# Reshaping a minibinder against a Tannerella forsythia regulator

The starting design was a 72-residue, two-helix minibinder set against a helix-turn-helix transcriptional regulator from Tannerella forsythia.

Target sequence: MSTINERIKIIVDKFANGKNTELARLLSTSEANIRNYTGNVMPKFDFLSKIATSFDISPEWLLTGKGNMLREQTEQTESSSTQIDITPSQMLEEIKALSVKIGHLEAENKILREQVKNKRQYNPYPSVAESELKYR

Starting binder: SDEDDEGLSEEERLERRMRRNREEMRILARRMKLGILRFKMAARRTGGASEEEIEEAEGLEDYVMRVRRALQ

A model of the two together, with the target as the first chain:
Amino acid sequence: MSTINERIKIIVDKFANGKNTELARLLSTSEANIRNYTGNVMPKFDFLSKIATSFDISPEWLLTGKGNMLREQTEQTESSSTQIDITPSQMLEEIKALSVKIGHLEAENKILREQVKNKRQYNPYPSVAESELKYR
Amino acid sequence: SDEDDEGLSEEERLERRMRRNREEMRILARRMKLGILRFKMAARRTGGASEEEIEEAEGLEDYVMRVRRALQ
């Protein structure tokens, strides 16, 4: 039976490539907290809540060690298969969809930056130096 | 509604929207990193990922790392 500290270590290994600093950054907490919680310190409830919601980890697995580590993604699709819930190809499609959404937001911000830059013609006393420094 | 933004200049509205978009990008990038990790675990367990799929995931990982760095 694994301890909760061992399960958090598994999470560091699988979600942060074994790097406590990376998990700390993903959860907006200190690296010292991660180090303590993978060692022998009982994790606080707010940490457990944050880790479970951030990585879709099953609270049952996290708290008891039973069941799957990842929350079952959908009860609606019900397991039409046995051990695999979704295929790697489906996972890639979801990842690509996220990248498209990020790209859309980046493109929108590029347009918005240009609009802020164009506000210079609205300024009654133009400043030449600002165009070189501010609107990068 | 933007009509309720009394007192905000056009520049302030644009800057607020850019900040909101950056925050959403941070959330999506975190989800994307998680998705890539889940893909790697599934590929290791099932052996069901082709070489092309693995290369795609690594390229997406490089992309999201660049996005995250740009967002801080």

The binder's first helix ran along a long target helix, with M18, M25, L28, M32, I36 and F39 covering a largely nonpolar stripe from target P88 to R113. Its second helix added L60, Y63 and V67. Binder L34 and L37 reached target F55 and F15, respectively.

All structures and effects described here were computed, not measured in the laboratory. Each candidate was made from, and compared with, the best design so far, called the reference.

## E51R

E51R left predicted affinity about the same. Neither side chain at this second-helix position held a target contact, which may explain why reversing the charge mattered little. The starting design remained the reference.

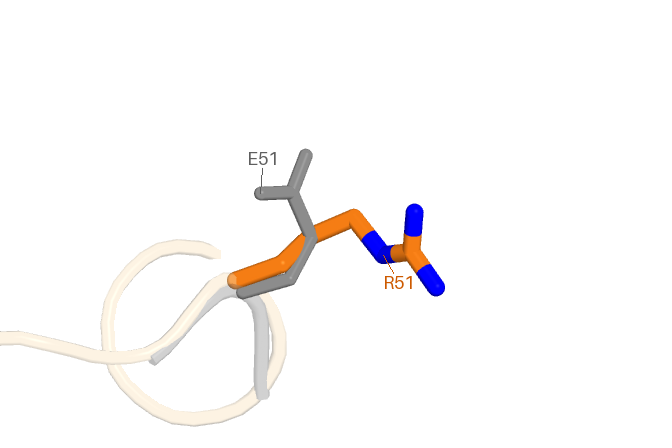
E51R, with the old binder overlaid on the new pose and no target residue near enough to draw; close-ups show old side chains in gray, new ones in orange and target residues in blue. In every panel, a dashed line is a polar contact in that particular model; the text follows the consensus of the predictions, so the two can differ.

## E10Q, M32V and L34I

Together, E10Q, M32V and L34I made no appreciable difference to predicted affinity and were dropped. Q10 settled against target K119, and I34 reached target L26 as well as F55. The shorter V32 kept target L98 but lost I95 and S99, so gains and losses may have cancelled.

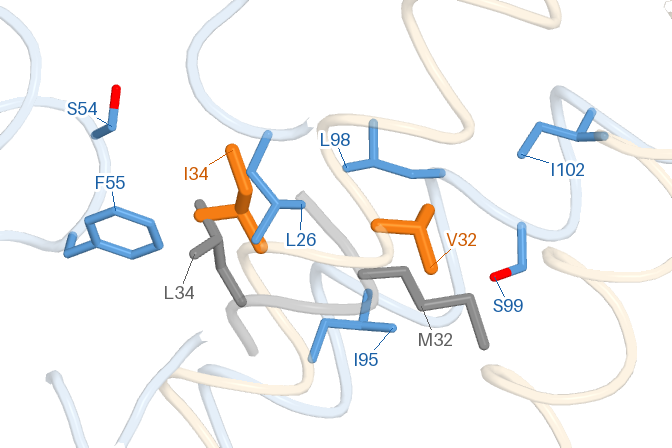
M32V and L34I with target L26, F55, I95, L98 and S99.

## E53I

Predicted affinity held steady with E53I, which was not kept. The pose shifted, and isoleucine replaced a hydrogen bond to target S89 with packing while staying against L92. That bond appeared dispensable.

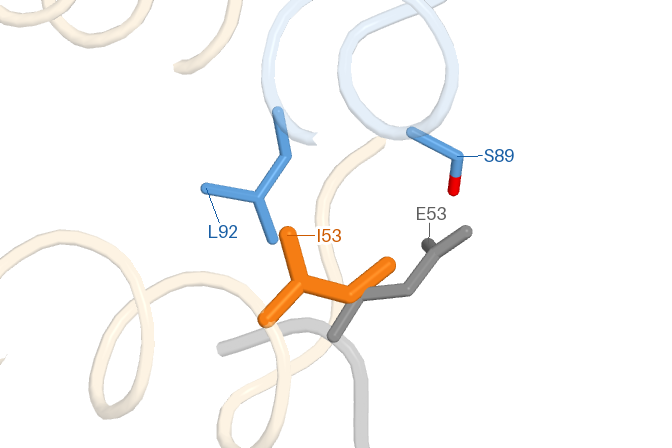
E53I beside target S89 and L92.

## L14M, K40F and V64L

Combining L14M, K40F and V64L increased predicted affinity, and this candidate became the reference. Where K40 had lacked a stable partner, F40 met target F45. M14 added target L112 to its contacts with Q115 and V116, while position 64 stayed unengaged.

The binder also moved: L34 and L37 left target F55 and F15 for the surface around P59 and L63, and binder K33 reached target F45 and L63. Aromatic pairing plausibly favored this pose, although no change was tested alone.

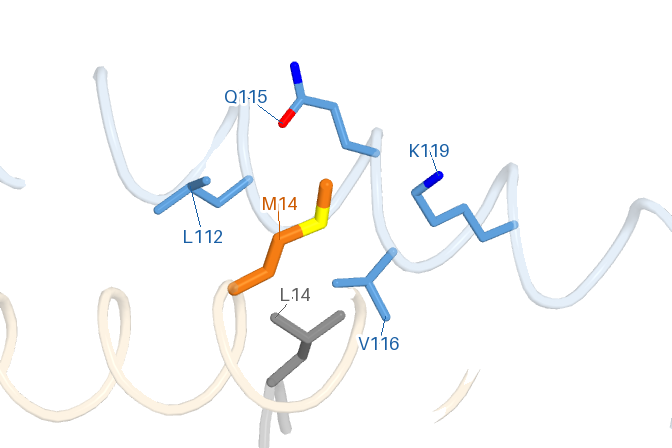
L14M among target L112, Q115, V116 and K119.

## M14L, F40K and A57V

Combining M14L, F40K and A57V decreased predicted affinity, so the reference stood. The reversions removed contacts from position 14 to target L112 and from position 40 to target F45, and the pose shifted. V57 only grazed target L92 and I95. The result suggested that M14, F40 or both mattered, though a cost from V57 could not be excluded.

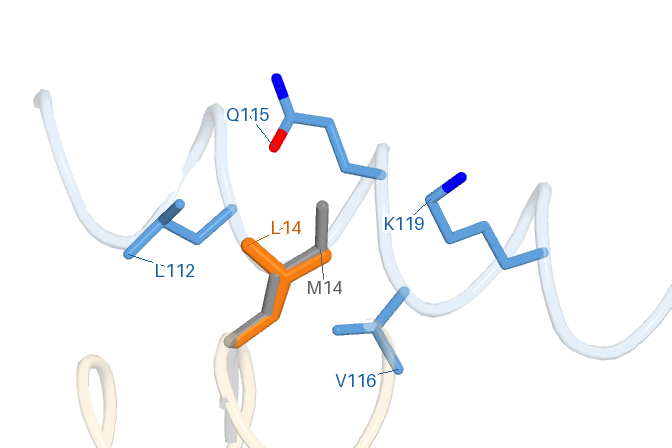
M14L near target L112, Q115 and V116, with the old binder overlaid on the new pose.

## E3R, L34K and M41L

Predicted affinity decreased with E3R, L34K and M41L, and all were discarded. L34 had rested on target P59, E60 and L63, whereas lysine found no lasting partner. In a shifted pose, residue 41 moved from target S49, A52 and P59 to F15, L26 and F55. Loop position 3 remained free. Putting a charge at a nonpolar contact was a likely cost, but its effect was not isolated.

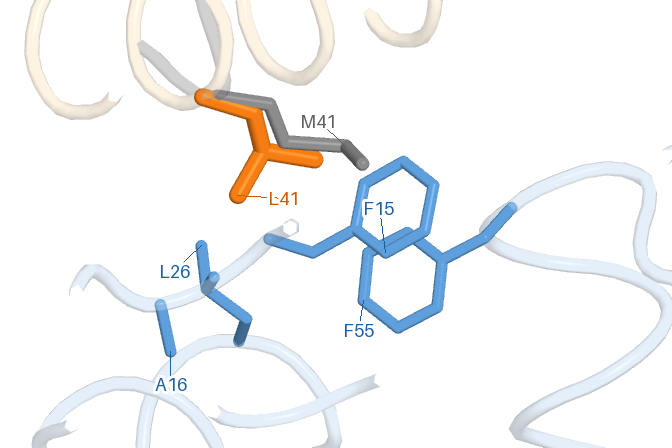
M41L near target F15, L26 and F55, with the old binder overlaid on the new pose.

## E3Y

E3Y had little effect on predicted affinity and was not retained. Neither residue engaged the target from this loop, so the aromatic ring apparently had nothing to cover.

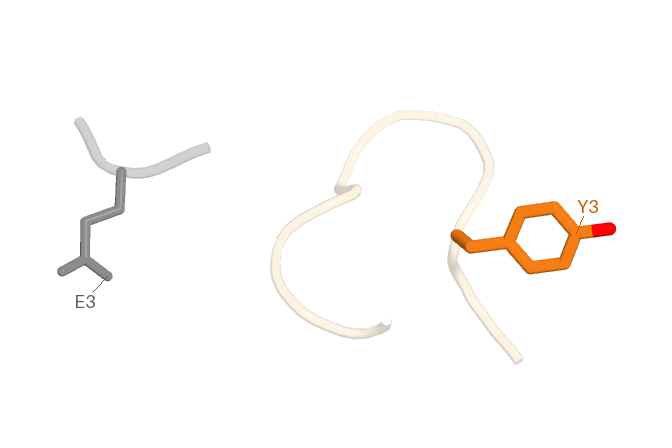
E3Y, with the old binder overlaid on the new pose and no target residue within drawing range.

## E15D

With E15D, predicted affinity was essentially unchanged, and the reference kept E15. The shorter aspartate lost a salt bridge to target R120, only brushing it and V116. Ion pairs at an interface's edge compete with water, which may be why the loss was tolerated.

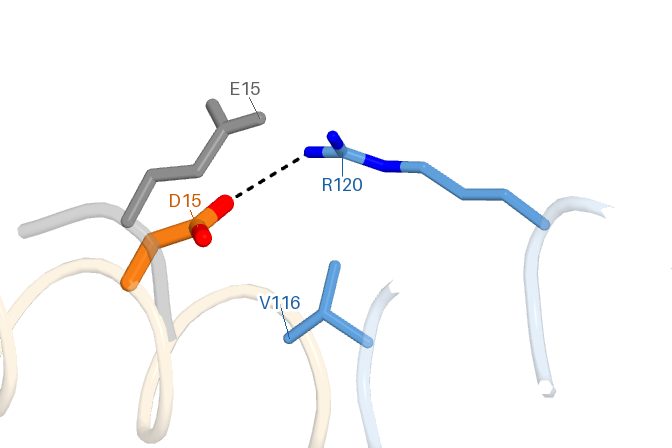
E15D beside target V116 and R120.

## L37A

L37A decreased predicted affinity and was rejected. Leucine had nestled among target L48, S49, P59 and L63, and alanine held none of them. The pose shifted, and neighboring binder residues K33 and L34 lost contacts too. This single change pointed to L37 as a hydrophobic anchor.

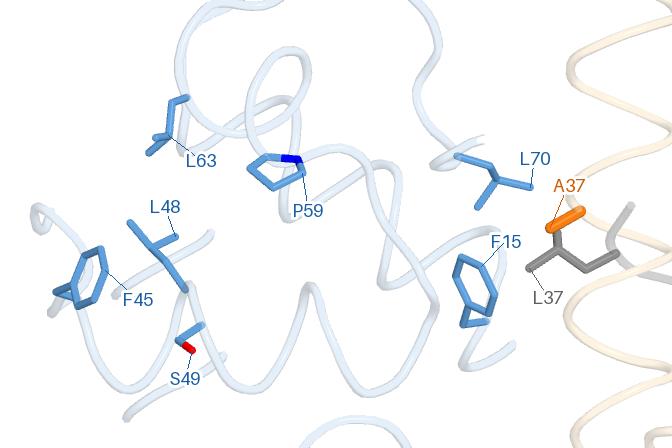
L37A with target F45, L48, S49, P59 and L63.

## R17K, L37N and G48I

The candidate carrying R17K, L37N and G48I showed decreased predicted affinity and was set aside. K17 preserved the contacts with target E108 and L112, and loop residue I48 packed more fully against target P88. N37, however, left leucine's site as the pose shifted, hydrogen bonding to target S54 and the backbone of L26. Given the L37A result, losing leucine was the likeliest cause.

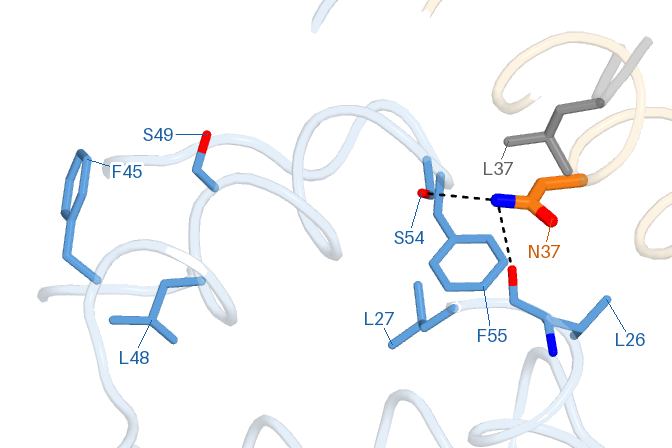
L37N with target L26, L48, S49 and S54.

## E3D

Predicted affinity stayed level after E3D, leaving the reference in place. Like the glutamate before it, aspartate made no persistent target contact.

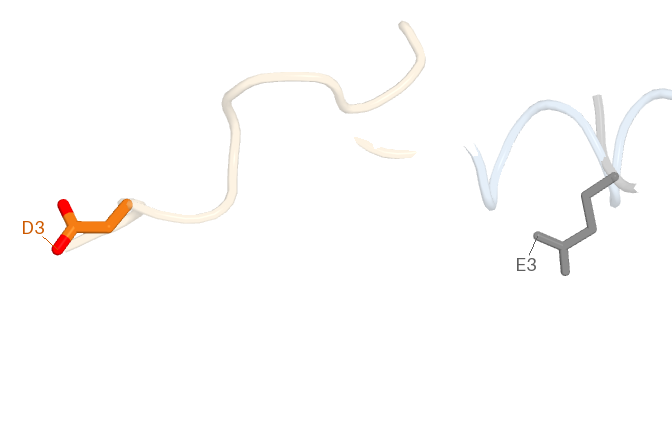
E3D, with the old binder overlaid on the new pose and no target residue close enough to show.

## E3N, E10P and E15S

E3N, E10P and E15S together left predicted affinity much as it was and were not adopted. N3 stayed free, while P10 and S15 gave up salt bridges to target K119 and R120, respectively. These peripheral charge pairs again seemed to contribute little.

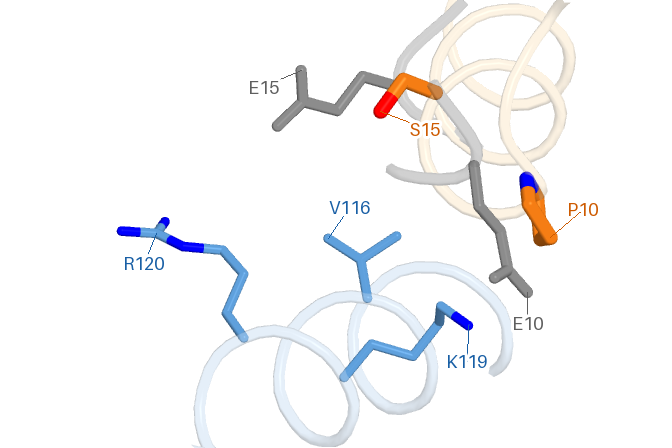
E10P and E15S near target V116, K119 and R120.

## K33A

K33A increased predicted affinity and was carried into the new reference. Lysine had lain against target F45 and L63. Alanine kept only F45, which binder M65 now also reached from the second helix. Removing a long, charged side chain probably made this nonpolar patch easier to bury.

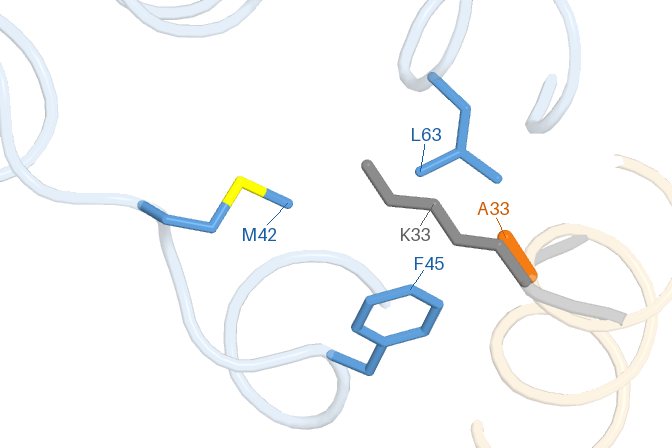
K33A with target M42, F45 and L63.

## R17Q, R38E and F40M

No real change in predicted affinity followed R17Q, R38E and F40M, so none was kept. Q17 lost the salt bridge to target E108 but retained L112, and E38 stayed against target P59. M40 still covered target F45, suggesting that a large nonpolar side chain could serve there without being aromatic.

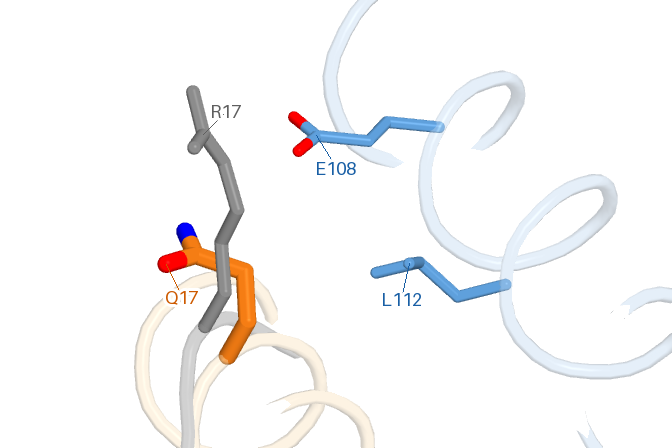
R17Q beside target E108 and L112.

## I36L

I36L gave similar predicted affinity, and isoleucine stayed. Both isomers bridged target F45 and I95, so the site appeared tolerant of either branching pattern.

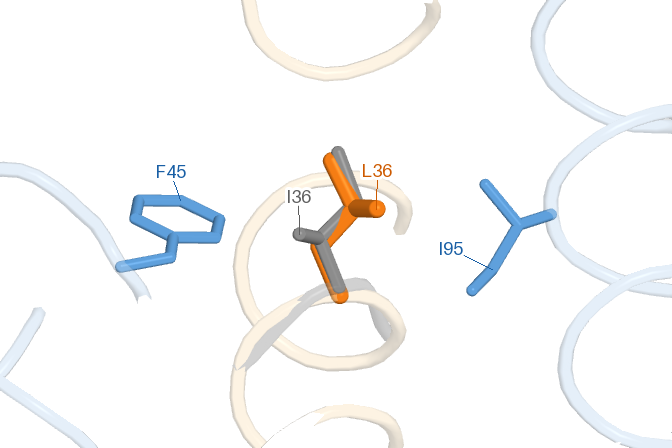
I36L with target F45 and I95.

## R30L

Predicted affinity barely moved with R30L, and the reference was retained. Leucine rested against target T64, which arginine had only skimmed, but perhaps buried too little surface to matter.

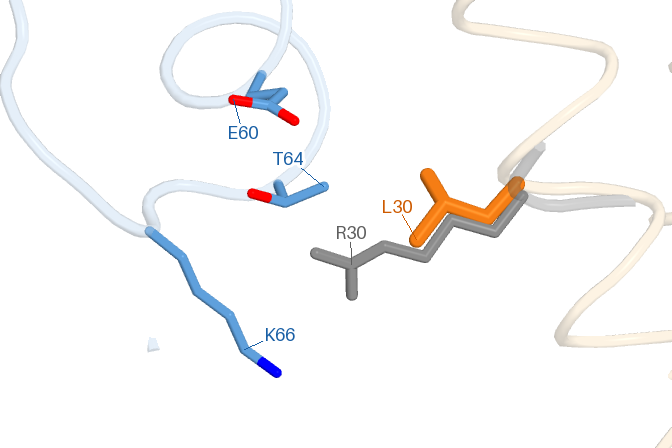
R30L near target E60, T64 and K66.

## M25K

M25K produced no clear difference in predicted affinity and was not carried forward. Lysine kept methionine's contacts with target L105 and E106 and added I102. Its hydrocarbon stem presumably stood in for methionine.

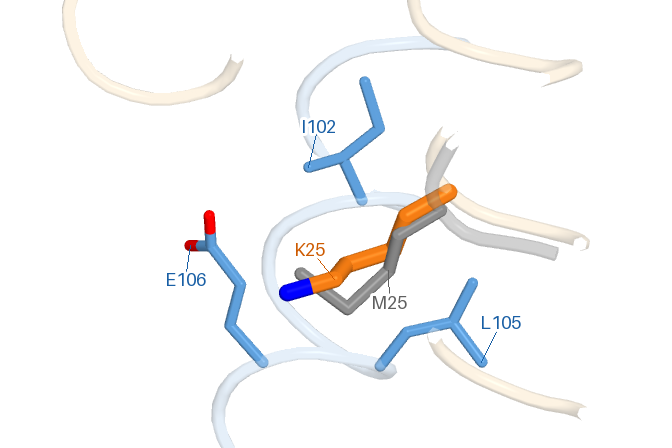
M25K with target I102, L105 and E106.

## The final design and what the target wants

The best design was the K33A candidate, which also carried L14M, K40F and V64L. Its predicted affinity was far higher than that of the starting design, and its interface was modelled with confidence.

Final binder: SDEDDEGLSEEERMERRMRRNREEMRILARRMALGILRFFMAARRTGGASEEEIEEAEGLEDYLMRVRRALQ

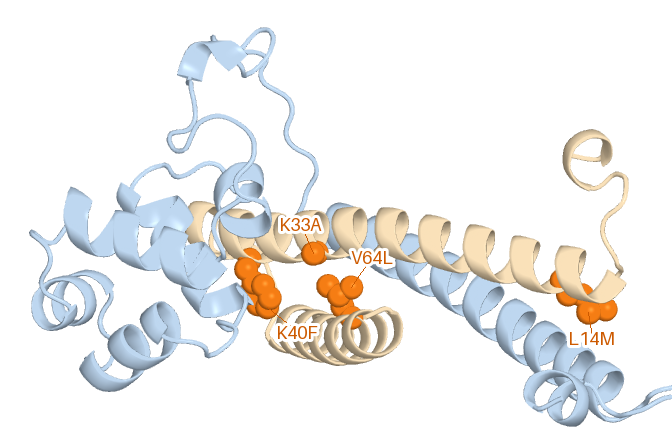
The final complex, with the target in pale blue, the binder in pale orange and side chains that differ from the start as orange spheres.

The predictions favored a binder that covered both the long target helix and the patch around target F45, P59 and L63. Along the helix, binder M14, M18, L28, M32, F39 and L60 supplied nonpolar packing, though most were never varied. At the patch, the best-supported preferences were leucine at binder position 37 and small, uncharged alanine at 33. Position 36 accepted isoleucine or leucine. Combined changes suggested a large nonpolar residue at 40, with L34 and M41 left in place.

The predictions argued against a small or polar residue at 37, lysine at 33 and, less certainly, lysine at 34 or 40. Changes at binder positions 3 and 51, or to the salt bridges from 10, 15 and 17, offered no evident gain.